Q: The target is a ribosomal-protein-alanine N-acetyltransferase from unclassified Armatimonadota, and the binder is a 115-residue nanobody.

Target sequence: MKQITRVRIEPMALPDLPRVREIEGEAFAAPWPKDAYRAEIQDNQVACYLVARDDDGVAVGFAGMWVIFDEAHVTTIAVDRYRRGQRIGHRLVLALIEHALARGARWMTLEVRPSNGLAMAVYRKFGFREVALRKRYYSDNGEDAAVMWSGNLREPESQARLDAIRRDLDS

Starting nanobody: QVQLQESGGGLVQPGGSLRLSCAASGSIVSDYFTGWYRQPPGKQREWVATILPTGSTVYADSVKGRFAISRDNAKNTVYLQMNDLKPEDTAVYYCNAFGIDHNSWGQGTQVTVSS

Backbone model:
Amino acid sequence: MKQITRVRIEPMALPDLPRVREIEGEAFAAPWPKDAYRAEIQDNQVACYLVARDDDGVAVGFAGMWVIFDEAHVTTIAVDRYRRGQRIGHRLVLALIEHALARGARWMTLEVRPSNGLAMAVYRKFGFREVALRKRYYSDNGEDAAVMWSGNLREPESQARLDAIRRDLDS
Amino acid sequence: QVQLQESGGGLVQPGGSLRLSCAASGSIVSDYFTGWYRQPPGKQREWVATILPTGSTVYADSVKGRFAISRDNAKNTVYLQMNDLKPEDTAVYYCNAFGIDHNSWGQGTQVTVSS
Repeated sequence: MKQITRVRIEPMALPDLPRVREIEGEAFAAPWPKDAYRAEIQDNQVACYLVARDDDGVAVGFAGMWVIFDEAHVTTIAVDRYRRGQRIGHRLVLALIEHALARGARWMTLEVRPSNGLAMAVYRKFGFREVALRKRYYSDNGEDAAVMWSGNLREPESQARLDAIRRDLDS
Repeated sequence: QVQLQESGGGLVQPGGSLRLSCAASGSIVSDYFTGWYRQPPGKQREWVATILPTGSTVYADSVKGRFAISRDNAKNTVYLQMNDLKPEDTAVYYCNAFGIDHNSWGQGTQVTVSS
């Protein structure tokens, strides 16, 4: 029987960066330079970067955001391609929202490829809705980006949604 | 393809000012987190300032109050006004535009602050 891998979402640290860059290189067409993540962790006071770790302490996903006043802006999110289908992405989005709330955010926004139906479905589950397109956003194929915004994360409807998702992930 | 071209670097005395420009082509600069990083001699690249698609600005602590980032959407250009320059501001300054699964860098422009 394959044991369900429990992931813990923890702050990203410098030792995680080799794994983060490995996952990023497989997930993205336009990965960041290796020293950019170090700068985000060490130098950027509005940044919040997280890793998902498995039982062996190995990073299997990561996400990051900048929280400015009451808005959280997702800067990156990816899951190890060999660990997809285990709702690690759901856990990362939930953790981003929880950290954003702790930092005073009311709103969260992100970009996503319209062709990435699985990611869009996850974001809609968290209450994100498409509000705009940015034309030819992605360099690799010229795809537009869908801009998605959450509802007000602090309102009772949003909190009830988050509680339901949290209960589902814990079952 | 987003292409970024920096200009405005040079040699300046301590206390002086420079304005860096980052002209973008191939994409709309206001669609991205656009800003500046710098690499001092013998050191790793460090973040300086960013302007978000919403127009919000954010600065590294070391440059707050001295540097100002702005954007001219009609010219598809981001600027960094650097005032009260200090020797520790000496670096190659890179323009960057990024977002989820997008990352573009300019070639860099040298800023040297020396008496």

Where is the binding site?

A: It spans target strands bearing Trp66, Ile68, His73, Thr75 and Arg134, loops bearing Phe28, Trp32 and Tyr137, and a helix around Arg38. Numbering runs sequentially along each chain, not by an antibody scheme. All structures here, and all verdicts on whether binding rises, falls or holds, are computed rather than measured.

Q: Would Gly99Arg in the binder's CDR3 likely compromise its hold on the target?

A: Yes, the predicted loss is large. Gly99 only grazes the target's Trp32, Thr75 and Tyr137, and with arginine there the nanobody cannot be placed reliably. There may be no room for a long, charged side chain. The starting design remains the current lead, on which each variant is built until one improves on it.

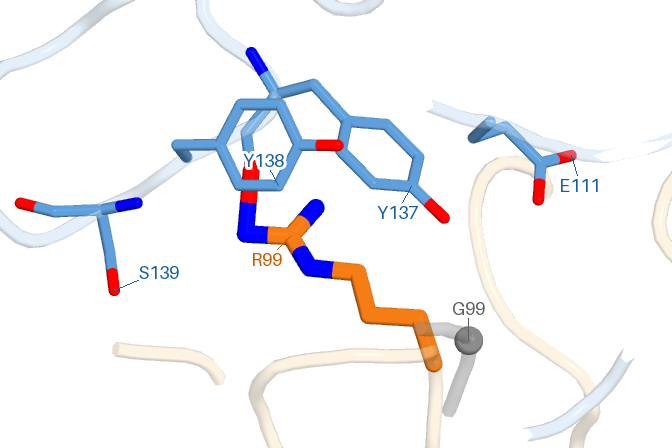
Gly99Arg, with the old residue gray, the new one orange, and target residues Glu111, Tyr137, Tyr138 and Ser139 blue. Here and below, any dashes link polar atoms that lie close in one sampled model; the discussion ignores those that don't recur across predictions.

Q: After Thr50Trp in CDR2, does the nanobody bind more or less avidly?

A: Less avidly, the prediction suggests. Thr50 rests against the target's Trp66, and the variant has no dependable pose. A bulky indole probably crowds a spot that threonine already fills.

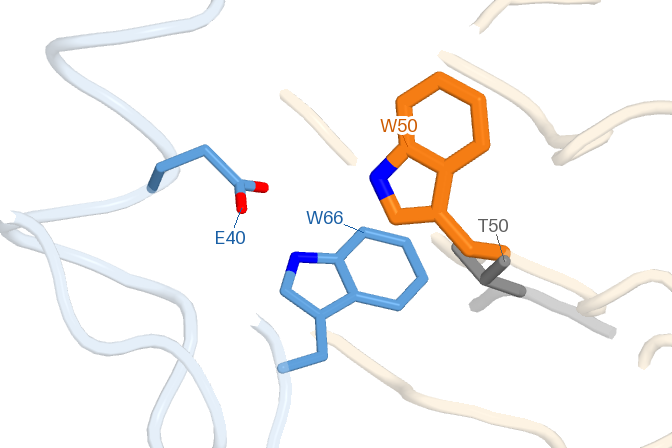
Thr50Trp beside target residues Glu40 and Trp66.

Q: Comment on whether Asp101Asn in CDR3 favours or disfavours binding.

A: It strongly disfavours predicted binding. Asp101 forms a salt bridge with the target's Arg113, hydrogen-bonds to the backbone of Ala29 and Ala30, and lies against Phe28 and Tyr138. Asparagine has nearly the same shape yet yields no convincing complex, which suggests that the negative charge matters.

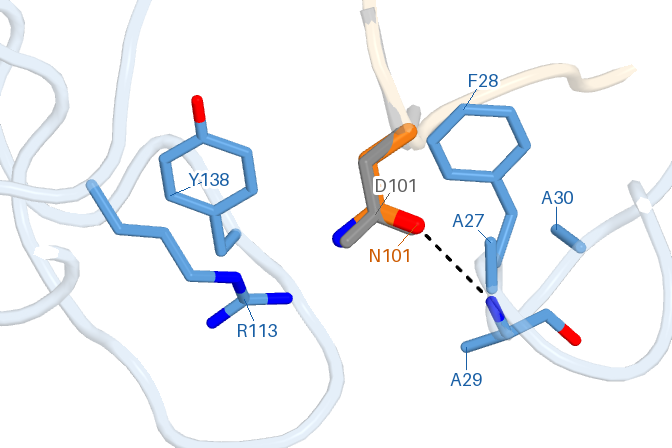
Asp101Asn with target residues Phe28, Ala29, Ala30, Arg113 and Tyr138.

Q: Would Asp101Tyr be likely to weaken the hold?

A: Yes, the computed hold is far weaker, and no clear pose emerges. A ring might seem to suit the target's Phe28 and Tyr138, but tyrosine, like asparagine, cannot replace the salt bridge to Arg113.

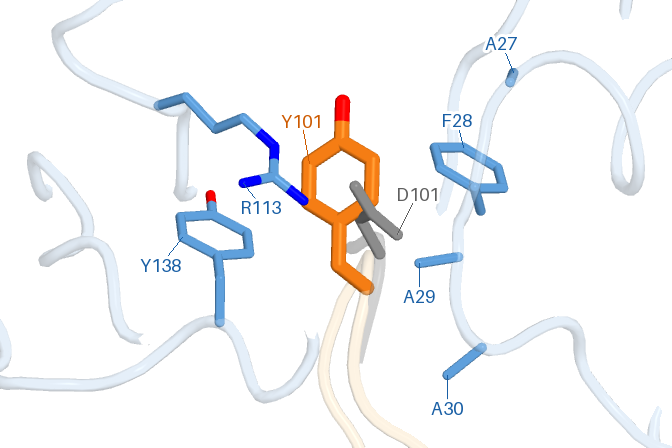
Asp101Tyr with target residues Phe28, Ala29, Ala30, Arg113 and Tyr138.

Q: With Tyr32Arg in CDR1 and Thr50Ile in CDR2 together, is binding more or less avid?

A: Much less avid, as modelled. The binder's Tyr32 lies against the target's Tyr137 and hydrogen-bonds to its backbone, while Thr50 meets the target's Trp66. The variant's placement is uncertain. Losing the aromatic ring could be costly, but neither mutation can be blamed alone.

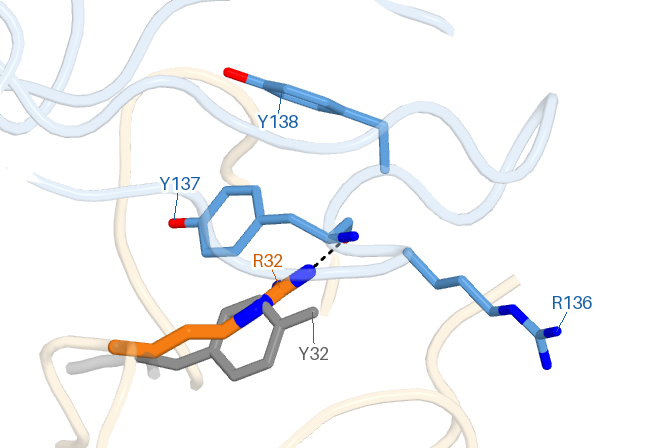
Tyr32Arg near target residues Arg136, Tyr137 and Tyr138.

Q: Does Ile100Tyr in CDR3 favour or disfavour binding?

A: It is predicted to disfavour binding heavily. Ile100 nestles against the target's Phe28, Val74 and Thr75, and tyrosine leaves no trustworthy arrangement to inspect. The spot seems to suit a compact hydrophobic side chain over a longer one with a polar tip.

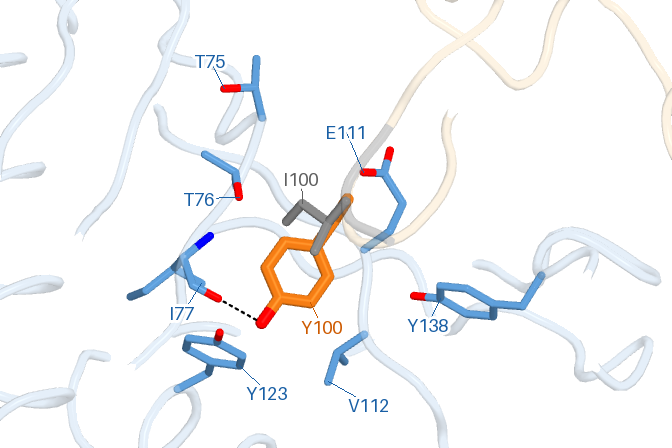
Ile100Tyr among target residues including Thr75, Glu111, Tyr123 and Tyr138.

Q: Would Asp31Tyr in CDR1 likely compromise the hold?

A: Unlikely; the hold is predicted to tighten, and this variant becomes the current lead. Asp31 touches the target's Arg134 and Tyr137, making a salt bridge with Arg134 and a hydrogen bond to it from the binder's backbone. Tyrosine gives up only the salt bridge, and adds packing against the target's Lys135 and a hydrogen bond to its backbone. The backbone of the binder's Gly99 also gains a hydrogen bond to the target's Trp32. Broader packing apparently outweighs the lost charge pair.

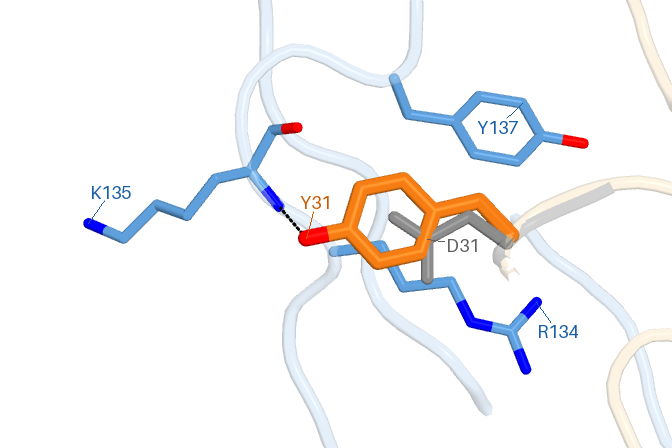
Asp31Tyr beside target residues Arg134, Lys135 and Tyr137.

Q: After Leu52Asn and Val58Tyr in CDR2, does the nanobody bind more or less avidly?

A: Far less avidly, by prediction, so neither is kept. Both original side chains touch the target's Trp66 and Ile68, with Leu52 also reaching His73 and Val58 reaching Val46. In the variant the pose shifts: both new residues hydrogen-bond to the target's Glu71, and Tyr58 lies against Ile68, Phe69 and Glu71. The binder's Phe33 also leaves Trp66, and its Tyr32 loses the hydrogen bond to Tyr137. New contacts seem a poor trade for the disrupted hydrophobic cluster, though each mutation's share is unclear.

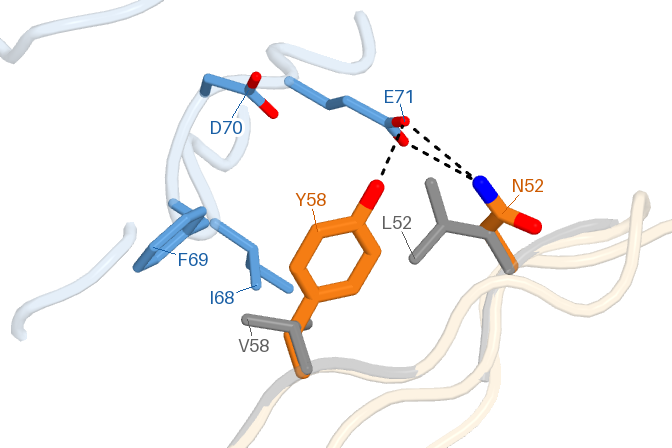
Leu52Asn and Val58Tyr, with the old binder laid onto the new pose, near target residues Ile68, Phe69, Asp70 and Glu71.

Q: Comment on whether pairing Gly99Arg with Ile100Arg favours binding.

A: The pair sharply disfavours modelled binding. In the current lead, Gly99 hydrogen-bonds to the target's Trp32, and Ile100 sits against the target's Phe28, Val74 and Thr75. With adjacent arginines the nanobody finds no settled position, plausibly because of their bulk and charge.

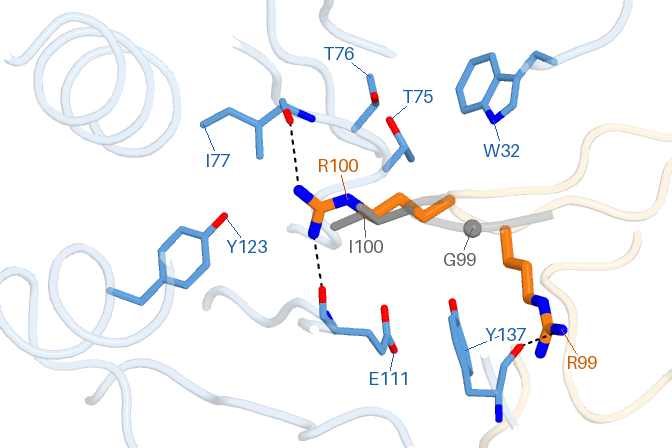
Gly99Arg and Ile100Arg with target residues including Trp32, Thr75, Glu111 and Tyr137.

Q: Would Tyr31Phe be expected to loosen the hold?

A: No, the hold is expected to tighten, making this the current lead. Phe31 still lies against the target's Arg134, Lys135 and Tyr137, and its backbone still bonds to Arg134. The hydrogen bond to Lys135 disappears, as does that between the binder's Gly99 and the target's Trp32. The ring therefore seems to be what counts, although the contacts do not explain why removing the hydroxyl helps.

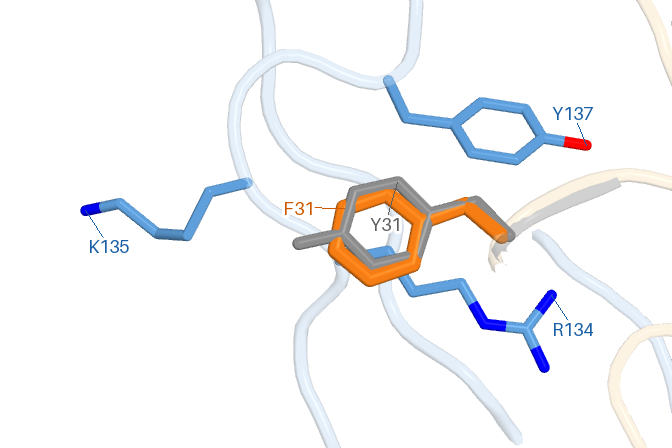
Tyr31Phe beside target residues Arg134, Lys135 and Tyr137.

Q: With Phe31 in place, does Gly99Arg make binding more or less avid?

A: Far less avid, according to the prediction. Gly99 here just brushes the target's Trp32, Thr75, Glu111 and Tyr137, and arginine again leaves the pose unresolved. Nearby Glu111 might offer a charge partner, but space is probably the limit.

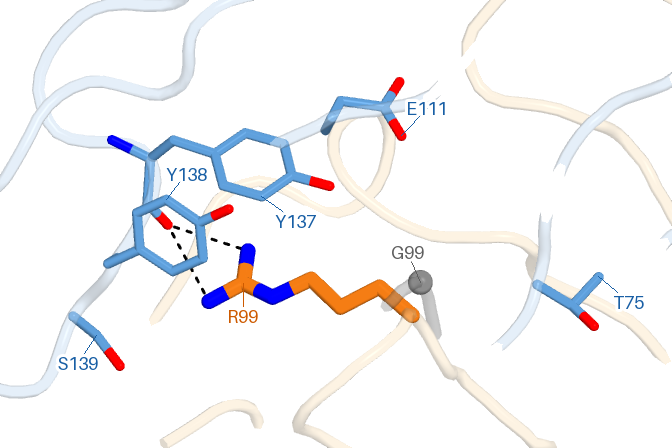
Gly99Arg with target residues Thr75, Glu111, Tyr137, Tyr138 and Ser139.

Q: Is Ile100Arg alone favourable or unfavourable for binding?

A: Highly unfavourable, as computed. In the current lead, Ile100 contacts the target's Leu110 and Glu111 as well as Phe28, Val74 and Thr75. Arginine, like tyrosine, gives no credible complex, consistent with a largely nonpolar niche of limited size.

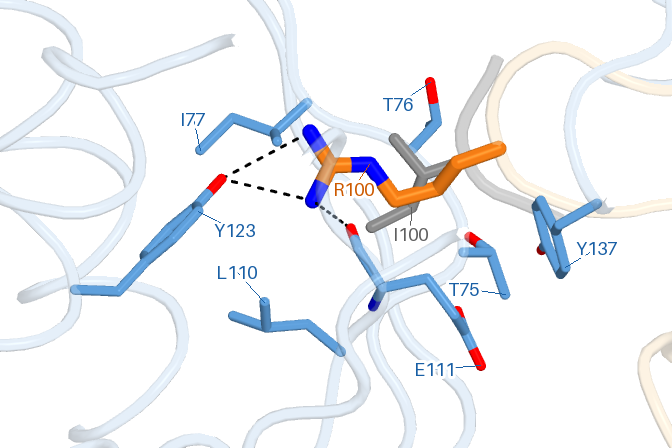
Ile100Arg among target residues including Thr75, Leu110, Glu111 and Tyr123.

Q: Would Val58Tyr by itself likely compromise the hold?

A: Yes, the predicted hold suffers badly. Valine touches the target's Val46, Trp66 and Ile68, whereas tyrosine retains only Ile68. A new backbone hydrogen bond between the binder's Ile100 and the target's Thr75 does not make up the loss. A small branched side chain appears to fit this hydrophobic patch better.

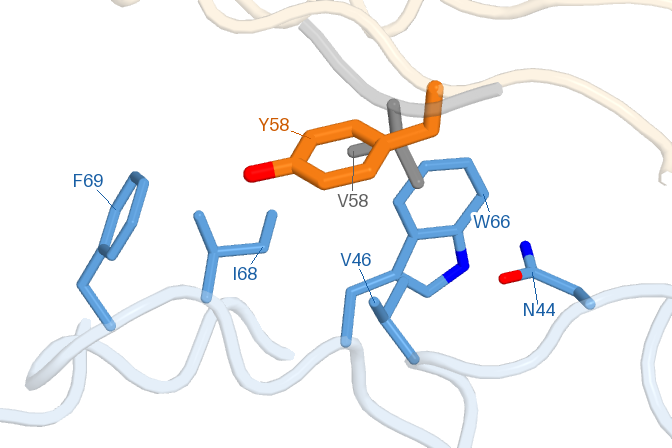
Val58Tyr with target residues Asn44, Val46, Trp66, Ile68 and Phe69.

Q: After Phe33Gln in CDR1, is the target bound more or less avidly?

A: Much less avidly, in the prediction. Phe33 lies across the target's Trp66, His73 and Thr75, and with glutamine the binding geometry is uncertain. A flexible, polar amide presumably cannot cover these strands as a flat ring does.

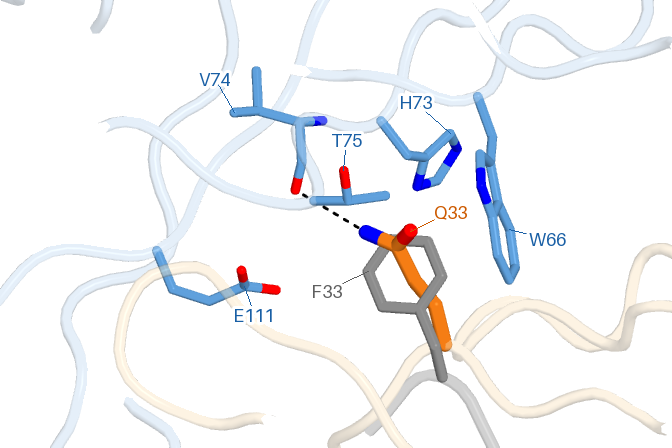
Phe33Gln with target residues Trp66, His73, Val74, Thr75 and Glu111.

Q: Comment on whether Gly99Arg plus Ile100Arg favours binding in the Phe31 background.

A: It greatly disfavours computed binding, as each mutation does separately. No reliable pose replaces glycine's close approach to the target's Trp32 and isoleucine's fit against Phe28, Val74 and Thr75. Crowding is again a likely cause.

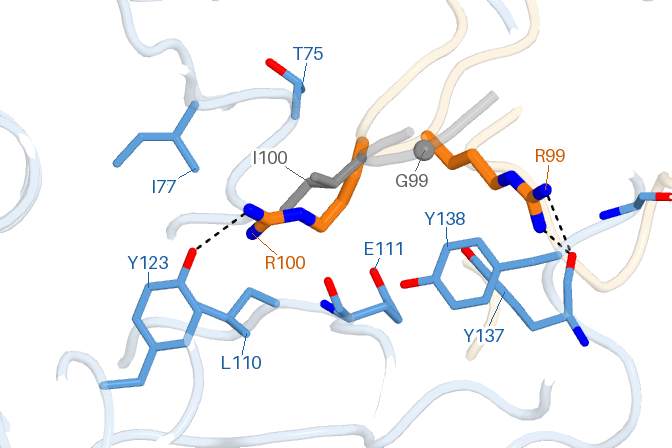
Gly99Arg and Ile100Arg near target residues including Thr75, Leu110, Glu111 and Tyr137.

Q: Is Leu52Asn alone likely to undermine the hold?

A: Yes, a steep drop is predicted. Leu52 covers the target's Trp66, Ile68 and His73, and the asparagine variant cannot be positioned with any certainty. The side chains are similar in size, so lost hydrophobic character is the probable reason.

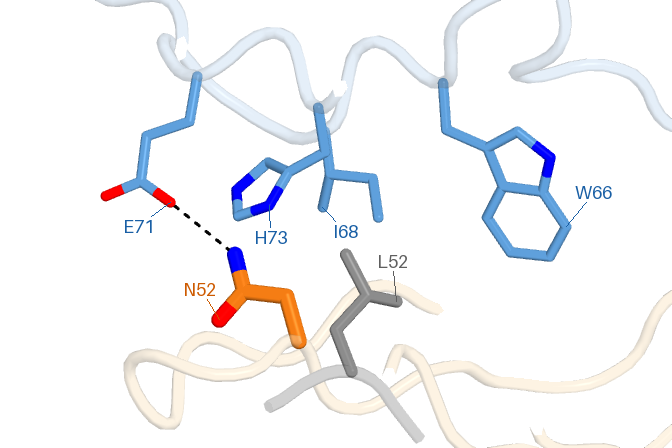
Leu52Asn with target residues Trp66, Ile68, Glu71 and His73.

Q: After Asn96Ile and His102Val in CDR3, does the nanobody bind more or less avidly?

A: More avidly, the prediction indicates, and both join the current lead. His102 lies against the target's Tyr137 and hydrogen-bonds to its backbone and to Ser139. Valine gives up those bonds and rests against both Tyr137 and Tyr138. Position 96 has no lasting target contact before or after.

Elsewhere, the binder's Tyr37 gains contact with the target's Ala39, and the backbones of Gly99 and Ile100 bond to the target's Trp32 and Thr75 respectively, while the binder's Phe98 leaves Thr75. Valine may suit the aromatic pair, and Ile96 may help shape the loop, but their contributions cannot be separated.

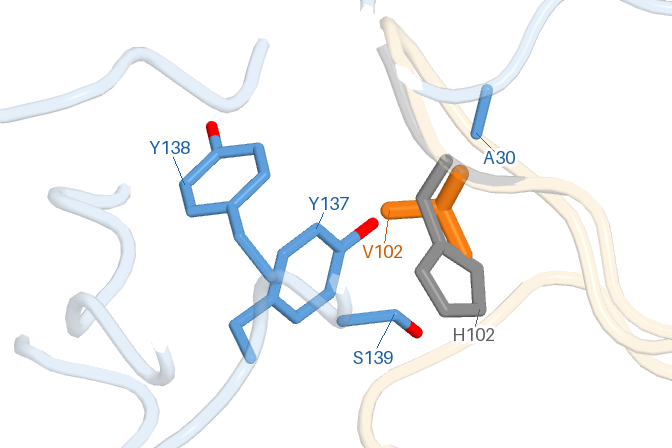
His102Val with target residues Ala30, Tyr137, Tyr138 and Ser139.

Q: Which design is best overall?

A: The one carrying Asp31Phe, Asn96Ile and His102Val. Its predicted binding is far better than the starting design's, and its interface is modelled with confidence.

Final sequence: QVQLQESGGGLVQPGGSLRLSCAASGSIVSFYFTGWYRQPPGKQREWVATILPTGSTVYADSVKGRFAISRDNAKNTVYLQMNDLKPEDTAVYYCIAFGIDVNSWGQGTQVTVSS

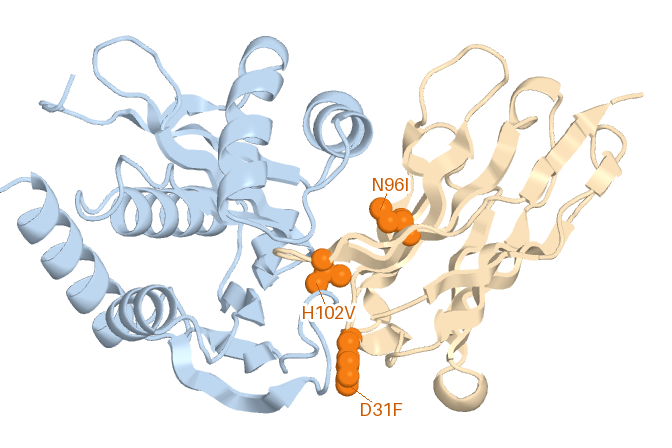
The whole final complex, with the target pale blue, the binder pale orange and the side chains that differ from the start as orange spheres.

Q: What does this target want from a binder?

A: The predictions favour hydrophobic cover over the target's strands around Trp66, Ile68 and His73, supplied by the binder's Phe33, Leu52 and Val58, with a modest side chain such as threonine at 50. In CDR3 they favour glycine at 99, a compact hydrophobic residue at 100, and aspartate at 101 to pair with the target's Arg113. Along the target's stretch from Arg134 to Tyr138, they prefer a ring at binder position 31, phenylalanine over tyrosine. Keeping Tyr32 and combining Val102 with Ile96 are supported only by paired mutations.

They argue against arginine at 99 or 100, large rings at 50, 58 or 100, polar amides at 33 or 52, and losing the charge at 101.